# Side-chain changes in a minibinder against a bacterial glycosyltransferase

The target was a glycosyltransferase from a Flammeovirgaceae bacterium, possibly a single domain of it, and the binder was an 83-residue minibinder.

Target sequence: MLTAKYGLYGYTKELRFMSKEVLSIFVKNLIPGTVKTRLAEDLGMDLAMEIYKELVGITAEVTDVLKINKCVYYSEYIESHDQFDDAKYQKHIQEGKDLGQRMQNCFYDAFELGCDKIILIGSDTPDITDKIISQGFDALDKYDVVIGPAQDGGFYLIGMKEPHENLLNKQAYGHDEVLNELLDKIEDRDLSVFKLPILIDIDVKDDLKKAGIEIVFEDEDDIEENNGEENKPI

Starting binder: MISKKEHLQSILRLIVRLLIKLIKEQVGDDPEFVEIVKTAKTNQEKFLRLVNYIERMRKKGKVKIRVNKEAALKFLEEIKKHQ

The predicted pose of the binder on its target:
Amino acid sequence: MLTAKYGLYGYTKELRFMSKEVLSIFVKNLIPGTVKTRLAEDLGMDLAMEIYKELVGITAEVTDVLKINKCVYYSEYIESHDQFDDAKYQKHIQEGKDLGQRMQNCFYDAFELGCDKIILIGSDTPDITDKIISQGFDALDKYDVVIGPAQDGGFYLIGMKEPHENLLNKQAYGHDEVLNELLDKIEDRDLSVFKLPILIDIDVKDDLKKAGIEIVFEDEDDIEENNGEENKPI
Amino acid sequence: MISKKEHLQSILRLIVRLLIKLIKEQVGDDPEFVEIVKTAKTNQEKFLRLVNYIERMRKKGKVKIRVNKEAALKFLEEIKKHQ
């Protein structure tokens, strides 16, 4: 791959060969509890939703500064006027029966459009940085696959520079051996891999429960039942 | 390798970020709020000062959120254990 800065080609004869890089981001649509389901889950769901919005916001802030093609893939429907600027991000819906197929299709679609370096990230990794993502794109100059390992045994980032049939689908996700299984498939295909720093993915519901933090919006729904402090004996 | 301390710190950072957002939506650039955000040296200090601020402003009717202070102190103590 070759570059020309700068400039750019306003220098009429000089051309820079630039890879067609794309960063794709998987985001879940959070559907607030409906009237039918707000009884038992409303308070916990509200806090988990707000924390997830902050996680997504971190990802949007980190990726906003990157000067590359950027796509957001929503789990159910496209969001306009959300934390991802409609003018800077191309917005799509994840397609596939499960997470593996959705990721595989995301890569296939990008390669079909002529991209030659593709990185896919989640939105659950608060410590992700633009430098880590840029390091991932740089690693694809020398390696077939780049992976950002998550502490829980998954990954927060995967990147490729050519299509690899069935690398991501035909595998279960959401368990602590996901990365090891993927690495085995990469090794079996004689592909090289570069590993980015290990980061924490946040499981909002579980991590908030373990932390024990309670934040409540104070209105008619402000329930005092289960903290003990609010239900003092008389 | 990521320690339990680093994991708890990541959770704390998210909670502090959320509290700042929620408080700012209700009080704007209230001088005491701005001072806390500007001068707190750690996220632990910032969290505790914001929790105390919320409690005072709730009693004044200026903030419509509540944080369980006992639970907040227990969480900060858990972080301290893992220095």

The target's site combined a helical face from Leu47 to Val62, a loop around Asp127, and a stretch of loop, helix and strand from Pro197 to Glu218. All structures and outcomes here were computed predictions, untested by experiment. Each variant was compared with the parent sequence, meaning the best design up to that point, and every change refers to a binder residue.

## 1. p.Arg58His

Arg58, in binder helix 3, formed a salt bridge with target Glu218. If p.Arg58His were made, the prediction ran, binding would probably be untouched. Histidine hydrogen-bonded to the same glutamate and rested against it, perhaps compensating for the bridge. The parent sequence was kept.

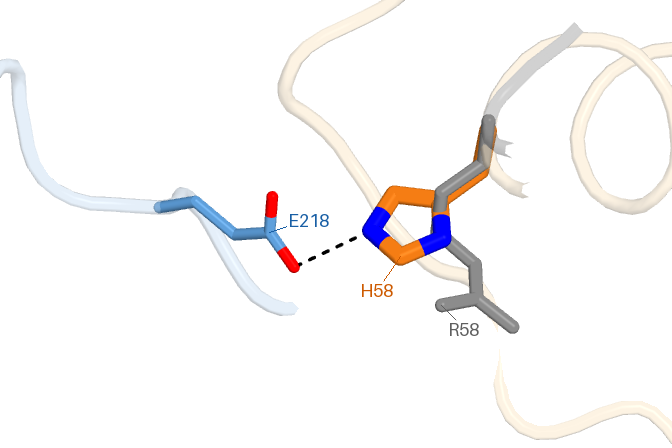
p.Arg58His beside target Glu218, with the old side chain gray, the new one orange and target residues blue. Throughout, dashed lines are the polar contacts of just the one model drawn; the text follows the consensus of the predictions, so the two can differ.

## 2. p.Ile11Tyr

Ile11, in binder helix 1, lay against target Asp207. The computed best guess was that p.Ile11Tyr weakened binding. Tyrosine also reached target Ile202, but the binder shifted and its His7 lost a hydrogen bond to target Asp207. The ring may have been too bulky for the original fit.

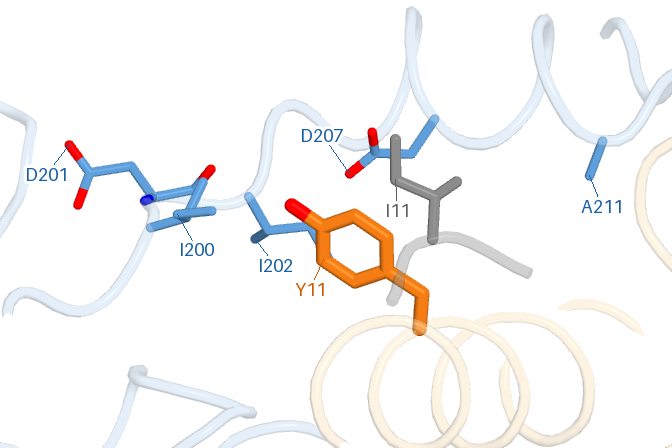
p.Ile11Tyr near target Ile200, Ile202 and Asp207.

## 3. p.Leu18Arg

Leu18, in binder helix 1, touched target Glu50, Ile51 and Glu54. In the p.Leu18Arg variant, the predicted hold on the target was far weaker. Arginine paired with target Glu50, but left Ile51 and approached the positive Lys53. A salt bridge apparently could not repay lost nonpolar packing and added repulsion.

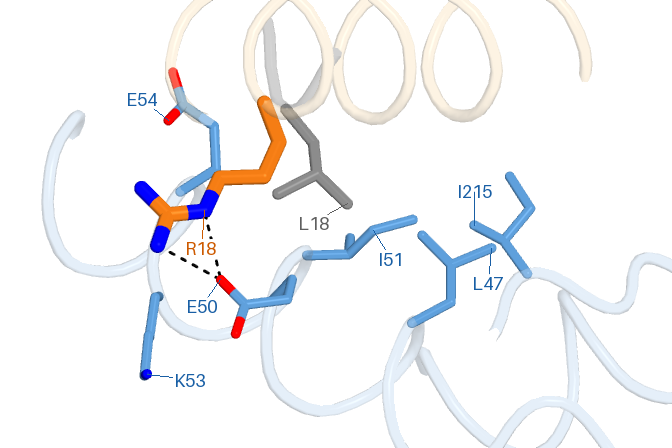
p.Leu18Arg among target Glu50, Ile51, Lys53 and Glu54.

## 4. p.Val67Tyr

Val67, in the binder's strand, sat against target Ile215. The takeaway for p.Val67Tyr was that modelled binding deteriorated sharply. Tyrosine only grazed the target strand, and hydrogen bonds from binder Lys64 and Asn68 to target Glu218 and Glu214 disappeared. The large ring probably disturbed the pairing of the strands.

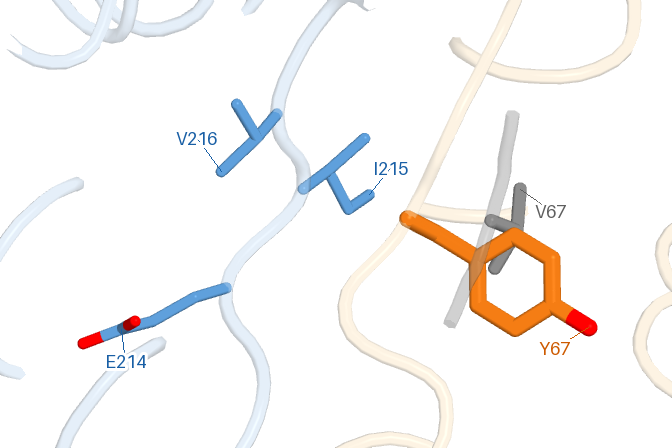
p.Val67Tyr alongside target Glu214, Ile215 and Val216.

## 5. p.Ile15Leu

Ile15, in binder helix 1, contacted target Ile213. For the complex, p.Ile15Leu was predicted to be affinity-neutral. Leucine kept that contact, suggesting that either branching pattern suited this nonpolar spot. The change was not carried forward.

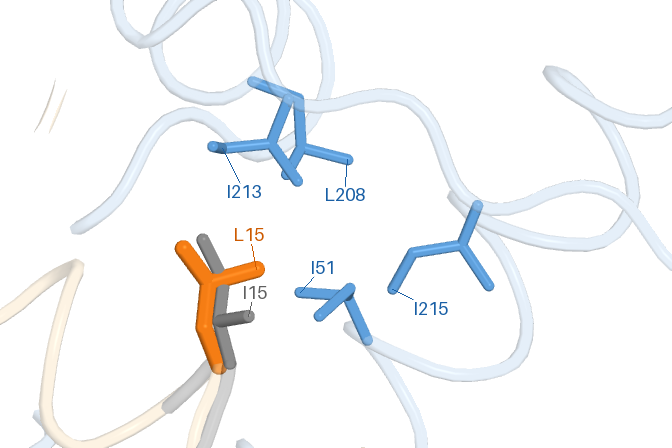
p.Ile15Leu near target Ile51, Leu208, Ile213 and Ile215.

## 6. p.Leu73Lys

Leu73, in binder helix 4, had no lasting contact with the target. The computed affinity of p.Leu73Lys was seemingly far higher, and this variant became the parent sequence.

Lysine made no lasting contact either, but the binder repositioned. Its Met1 met target Ile200, and its Ile2 gained packing against target Asp127 and a backbone hydrogen bond with Ile198. Among the losses was the salt bridge from binder Arg13 to target Asp127. Lysine may have suited a solvent-facing position better, although the contacts did not explain how it caused the shift.

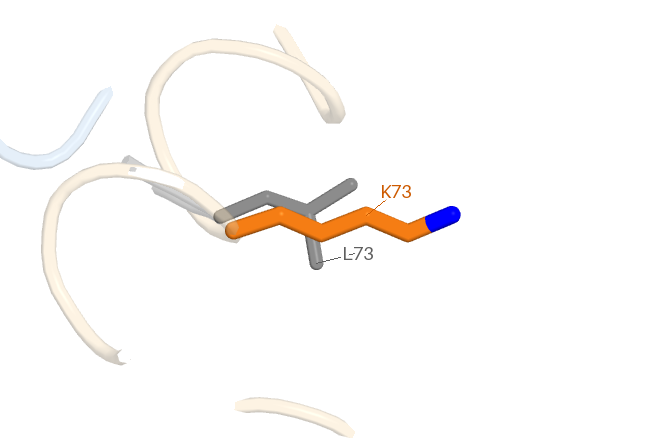
p.Leu73Lys, with the old binder laid onto the new pose and no target residue close enough to draw.

## 7. p.Arg13Pro

Arg13, in binder helix 1, now leaned on target Ile58. If p.Arg13Pro were made, binding was expected to be severely compromised. Proline lost that contact, and binder Ser10 lost its hydrogen bond to the backbone of target Pro126. Proline lacks the amide hydrogen that a helix needs, so it probably distorted this segment.

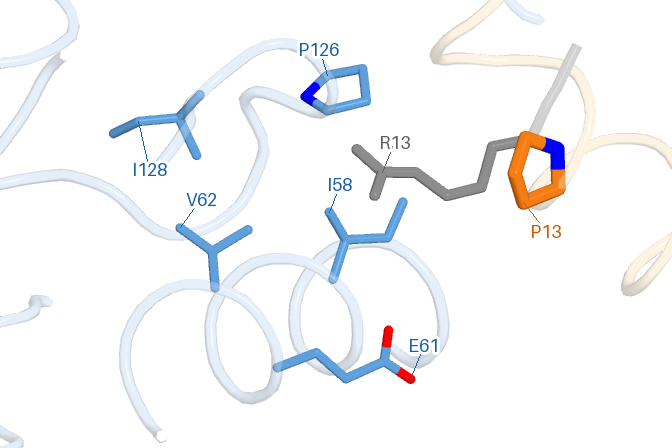
p.Arg13Pro near target Ile58, Glu61 and Pro126.

## 8. p.Leu18Phe

In this parent sequence, binder Leu18 touched target Leu47, Glu50 and Ile51. The best guess from modelling was that p.Leu18Phe left binding unchanged. Phenylalanine kept those partners and added target Leu208 and Ile215. Set beside the arginine result, this suggested that nonpolar character mattered more than size. Leucine stayed.

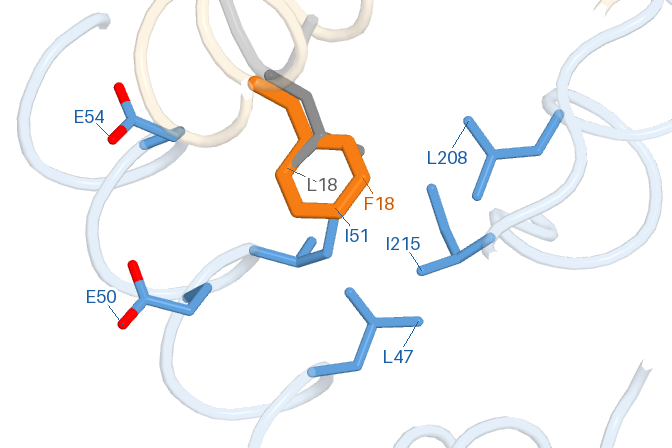
p.Leu18Phe among target Leu47, Ile51, Leu208 and Ile215.

## 9. p.Val51Asp

Val51, in binder helix 3, just brushed target Ile213. In the p.Val51Asp variant, the modelled hold was weaker. Aspartate found no steady partner, and the binder moved, losing the backbone bond between its Ile2 and target Ile198. A charge in nonpolar surroundings may have unsettled the binder's helices.

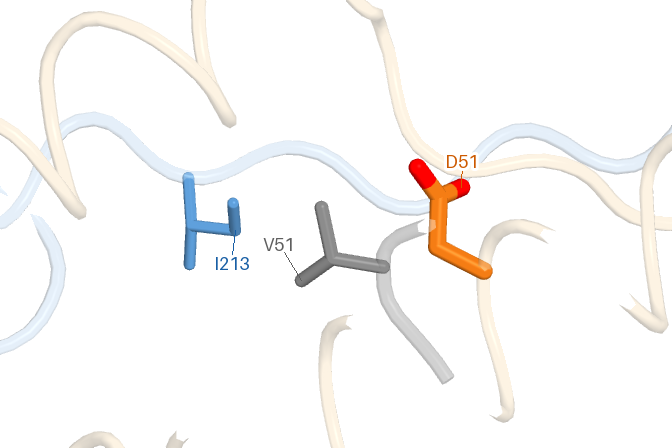
p.Val51Asp near target Ile213.

## 10. p.Ile23Leu

Ile23, in binder helix 1, made no persistent target contact. The takeaway for p.Ile23Leu was that predicted binding improved, and the change joined p.Leu73Lys in the parent sequence. Leucine also stayed off the target, while binder Lys64 gained packing against target Val216 and binder Asn68 lost packing against target Gly212. Leucine's greater preference for helices might have helped, since this small exchange offered no clear explanation.

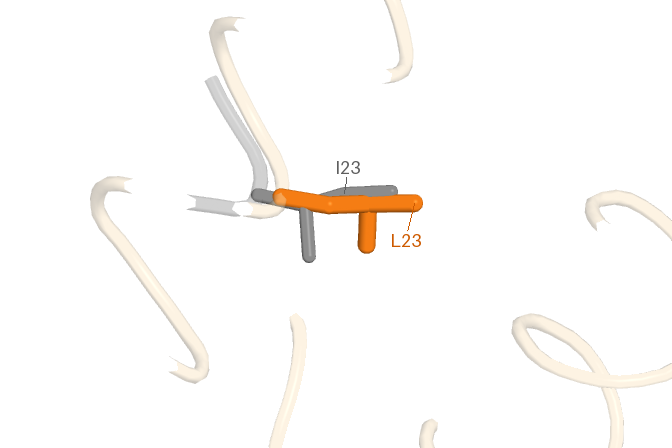
p.Ile23Leu, with no target residue near enough to draw.

## 11. p.Lys21Arg

Lys21, in binder helix 1, rested on target Glu50, close to the like-charged Lys53. Seemingly, p.Lys21Arg had far lower predicted affinity than the parent sequence. Arginine formed salt bridges with target Glu50 and Glu54 but pressed against Lys53, and binder Met1, Arg13 and Leu18 each lost some packing. Crowding and repulsion may have outweighed the new bridges.

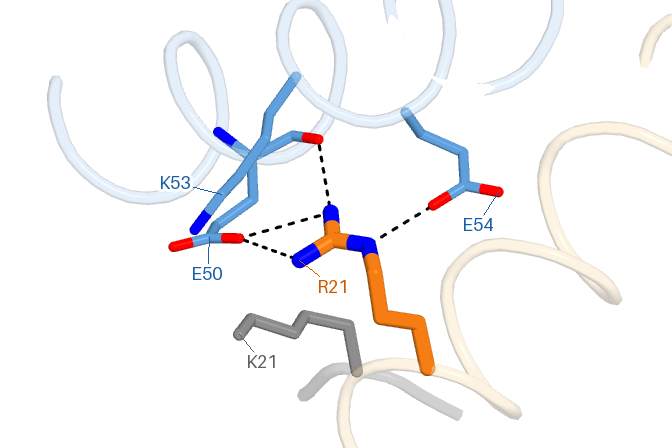
p.Lys21Arg beside target Glu50, Lys53 and Glu54.

## 12. p.Ala72Ser

Ala72, in binder helix 4, lightly touched target Ala211 and Gly212. For the modelled complex, p.Ala72Ser was an affinity-neutral change. Serine hydrogen-bonded to the backbone of target Ala211, perhaps merely replacing a bond to water. Alanine was retained.

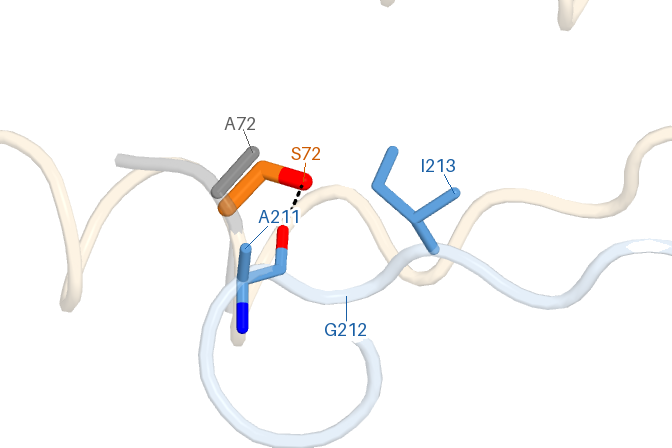
p.Ala72Ser next to target Ala211, Gly212 and Ile213.

## 13. p.Arg58Glu

By now, binder Arg58 only skimmed target Val216. If p.Arg58Glu were made, predicted binding would probably be unaffected. Glutamate had no regular target partner. With both histidine and a reversed charge tolerated, this position appeared peripheral, and the parent sequence stood.

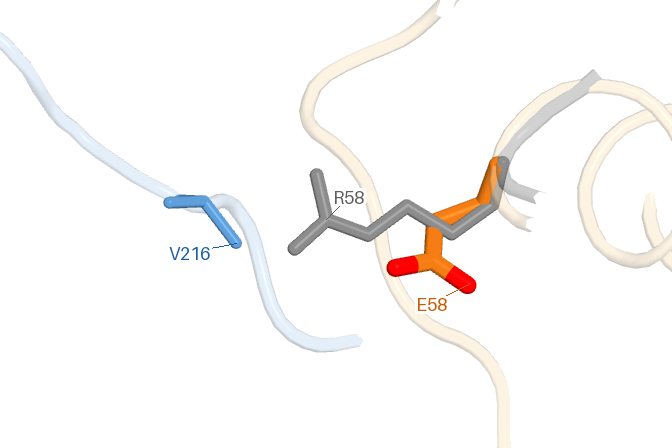
p.Arg58Glu near target Val216.

## 14. p.His7Phe

His7, in binder helix 1, hydrogen-bonded to target Asp127 and lay against both it and Ile200. The computed guess was that p.His7Phe greatly weakened binding. The variant could not be placed reliably on the target, so its contacts were unknown. Phenylalanine's side chain cannot donate a hydrogen bond, which suggested that the link to target Asp127 mattered.

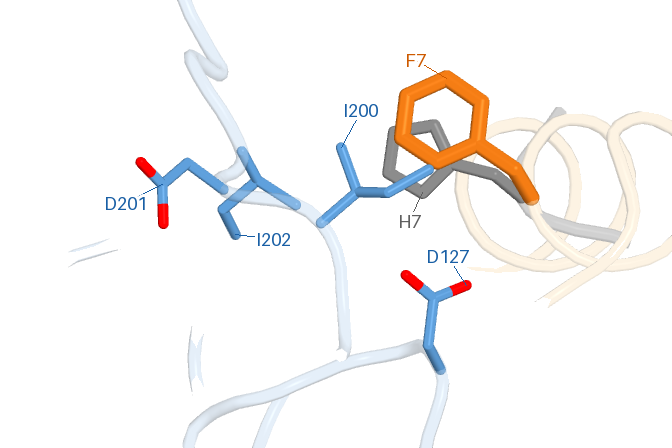
p.His7Phe laid onto the earlier design's pose, near target Asp127, Ile200 and Ile202.

## 15. p.Ala72Gly

Binder Ala72 again started in light contact with target Ala211 and Gly212. In the p.Ala72Gly variant, the expected hold was weaker. Glycine grazed only target Ala211. Because serine had been tolerated, the likely cause was removal of the side chain, which would leave helix 4 more flexible.

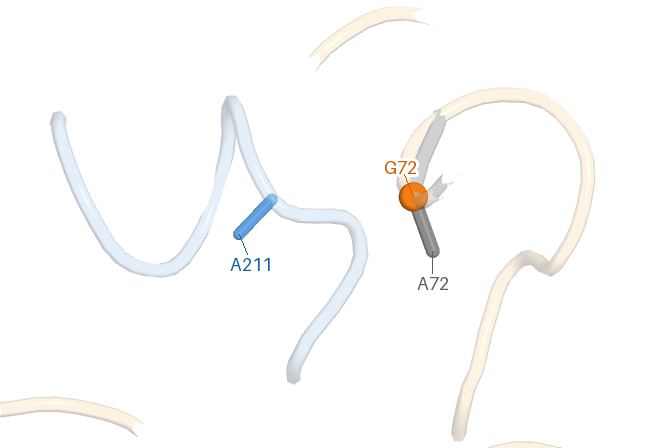
p.Ala72Gly beside target Ala211.

## 16. p.Leu19Met

Leu19, in binder helix 1, nestled against target Ile213. The takeaway for p.Leu19Met was that computed binding deteriorated. Methionine kept the same partner, so the contacts did not explain the result. Its more flexible side chain may have been costlier to hold still.

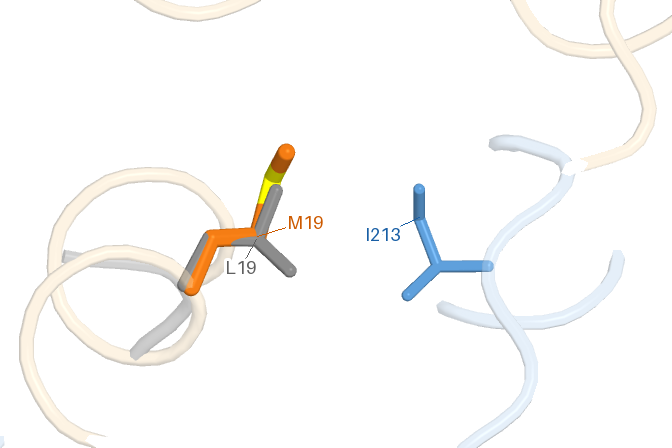
p.Leu19Met against target Ile213.

## 17. p.Phe75Val

Phe75, in binder helix 4, lay on target Ala211. For the complex, p.Phe75Val was predicted to be affinity-reducing. Valine touched target Ala211 and Ile213, but the binder shifted, and its Met1 and Ile2 lost packing against target Ile200, Asp127 and Leu199. The larger ring may have served as a spacer that set the binder's angle.

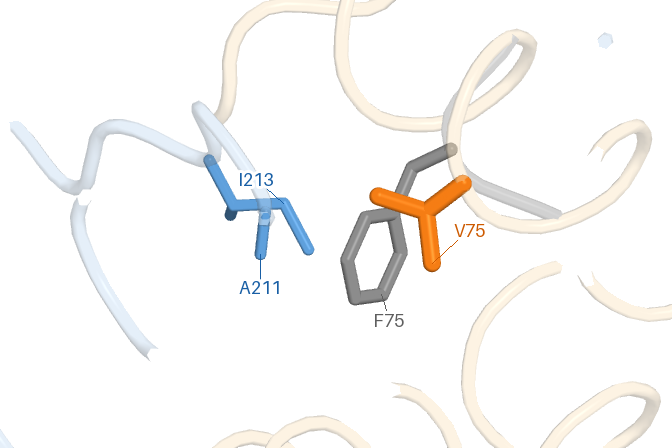
p.Phe75Val near target Ala211 and Ile213, with the old binder laid onto the new pose.

## 18. p.Arg17Ala

Arg17, in binder helix 1, lay across target Glu54, Gly57 and Ile58, formed salt bridges with Glu54 and Glu61, and hydrogen-bonded to Gln83. The modelled affinity of p.Arg17Ala was seemingly about the same as that of the parent sequence. Alanine touched only target Glu54, but binder Arg13 took over the salt bridges, which probably cushioned the loss. The change was not kept.

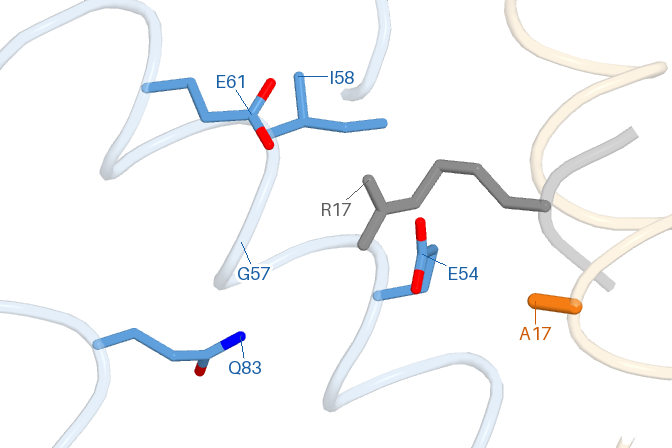
p.Arg17Ala near target Glu54, Ile58, Glu61 and Gln83.

## The resulting design

The best design was p.Ile23Leu + p.Leu73Lys, predicted to bind far better than the start, with a confidently modelled interface.

Final binder: MISKKEHLQSILRLIVRLLIKLLKEQVGDDPEFVEIVKTAKTNQEKFLRLVNYIERMRKKGKVKIRVNKEAAKKFLEEIKKHQ

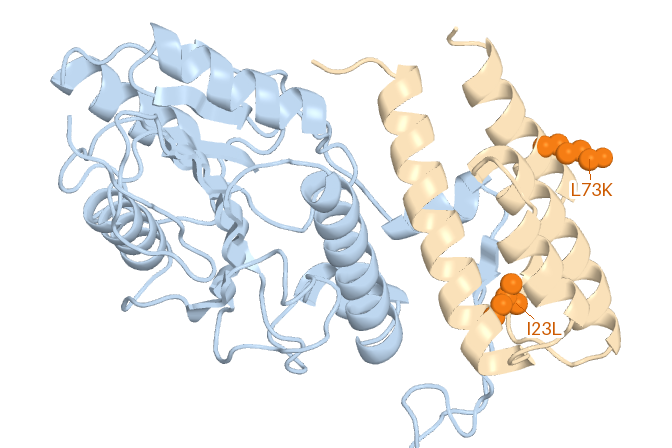
The whole complex, with the target pale blue, the binder pale orange and the p.Ile23Leu + p.Leu73Lys side chains as orange spheres.

## What this target wants from a binder

The predictions favored an interface carried by binder helix 1. Near its start, the hydrogen-bonding side chains of His7 and Ser10 met target Asp127. Further along, nonpolar binder residues 11, 14, 15, 18, 19 and 22 covered a surface that included target Ile51, Leu55, Ile202, Leu208, Ile213 and Ile215. Backbone bonds secured both flanks, from binder Ile2 to target Ile198 and from binder residues 64, 66 and 68 to the target's Gly212 to Val216 stretch. In the binder, the predictions also preferred compact valine at 67, a small side chain over glycine at 72, and phenylalanine over valine at 75.

They disfavored proline within helix 1, phenylalanine at 7, tyrosine at 11 or 67, arginine at 18 or 21, methionine at 19 and aspartate at 51. Binder positions 17 and 58 tolerated the replacements tried. Added contacts alone did not ensure better predicted binding, and both gains, Leu23 and Lys73, came at binder positions with no steady contact with the target.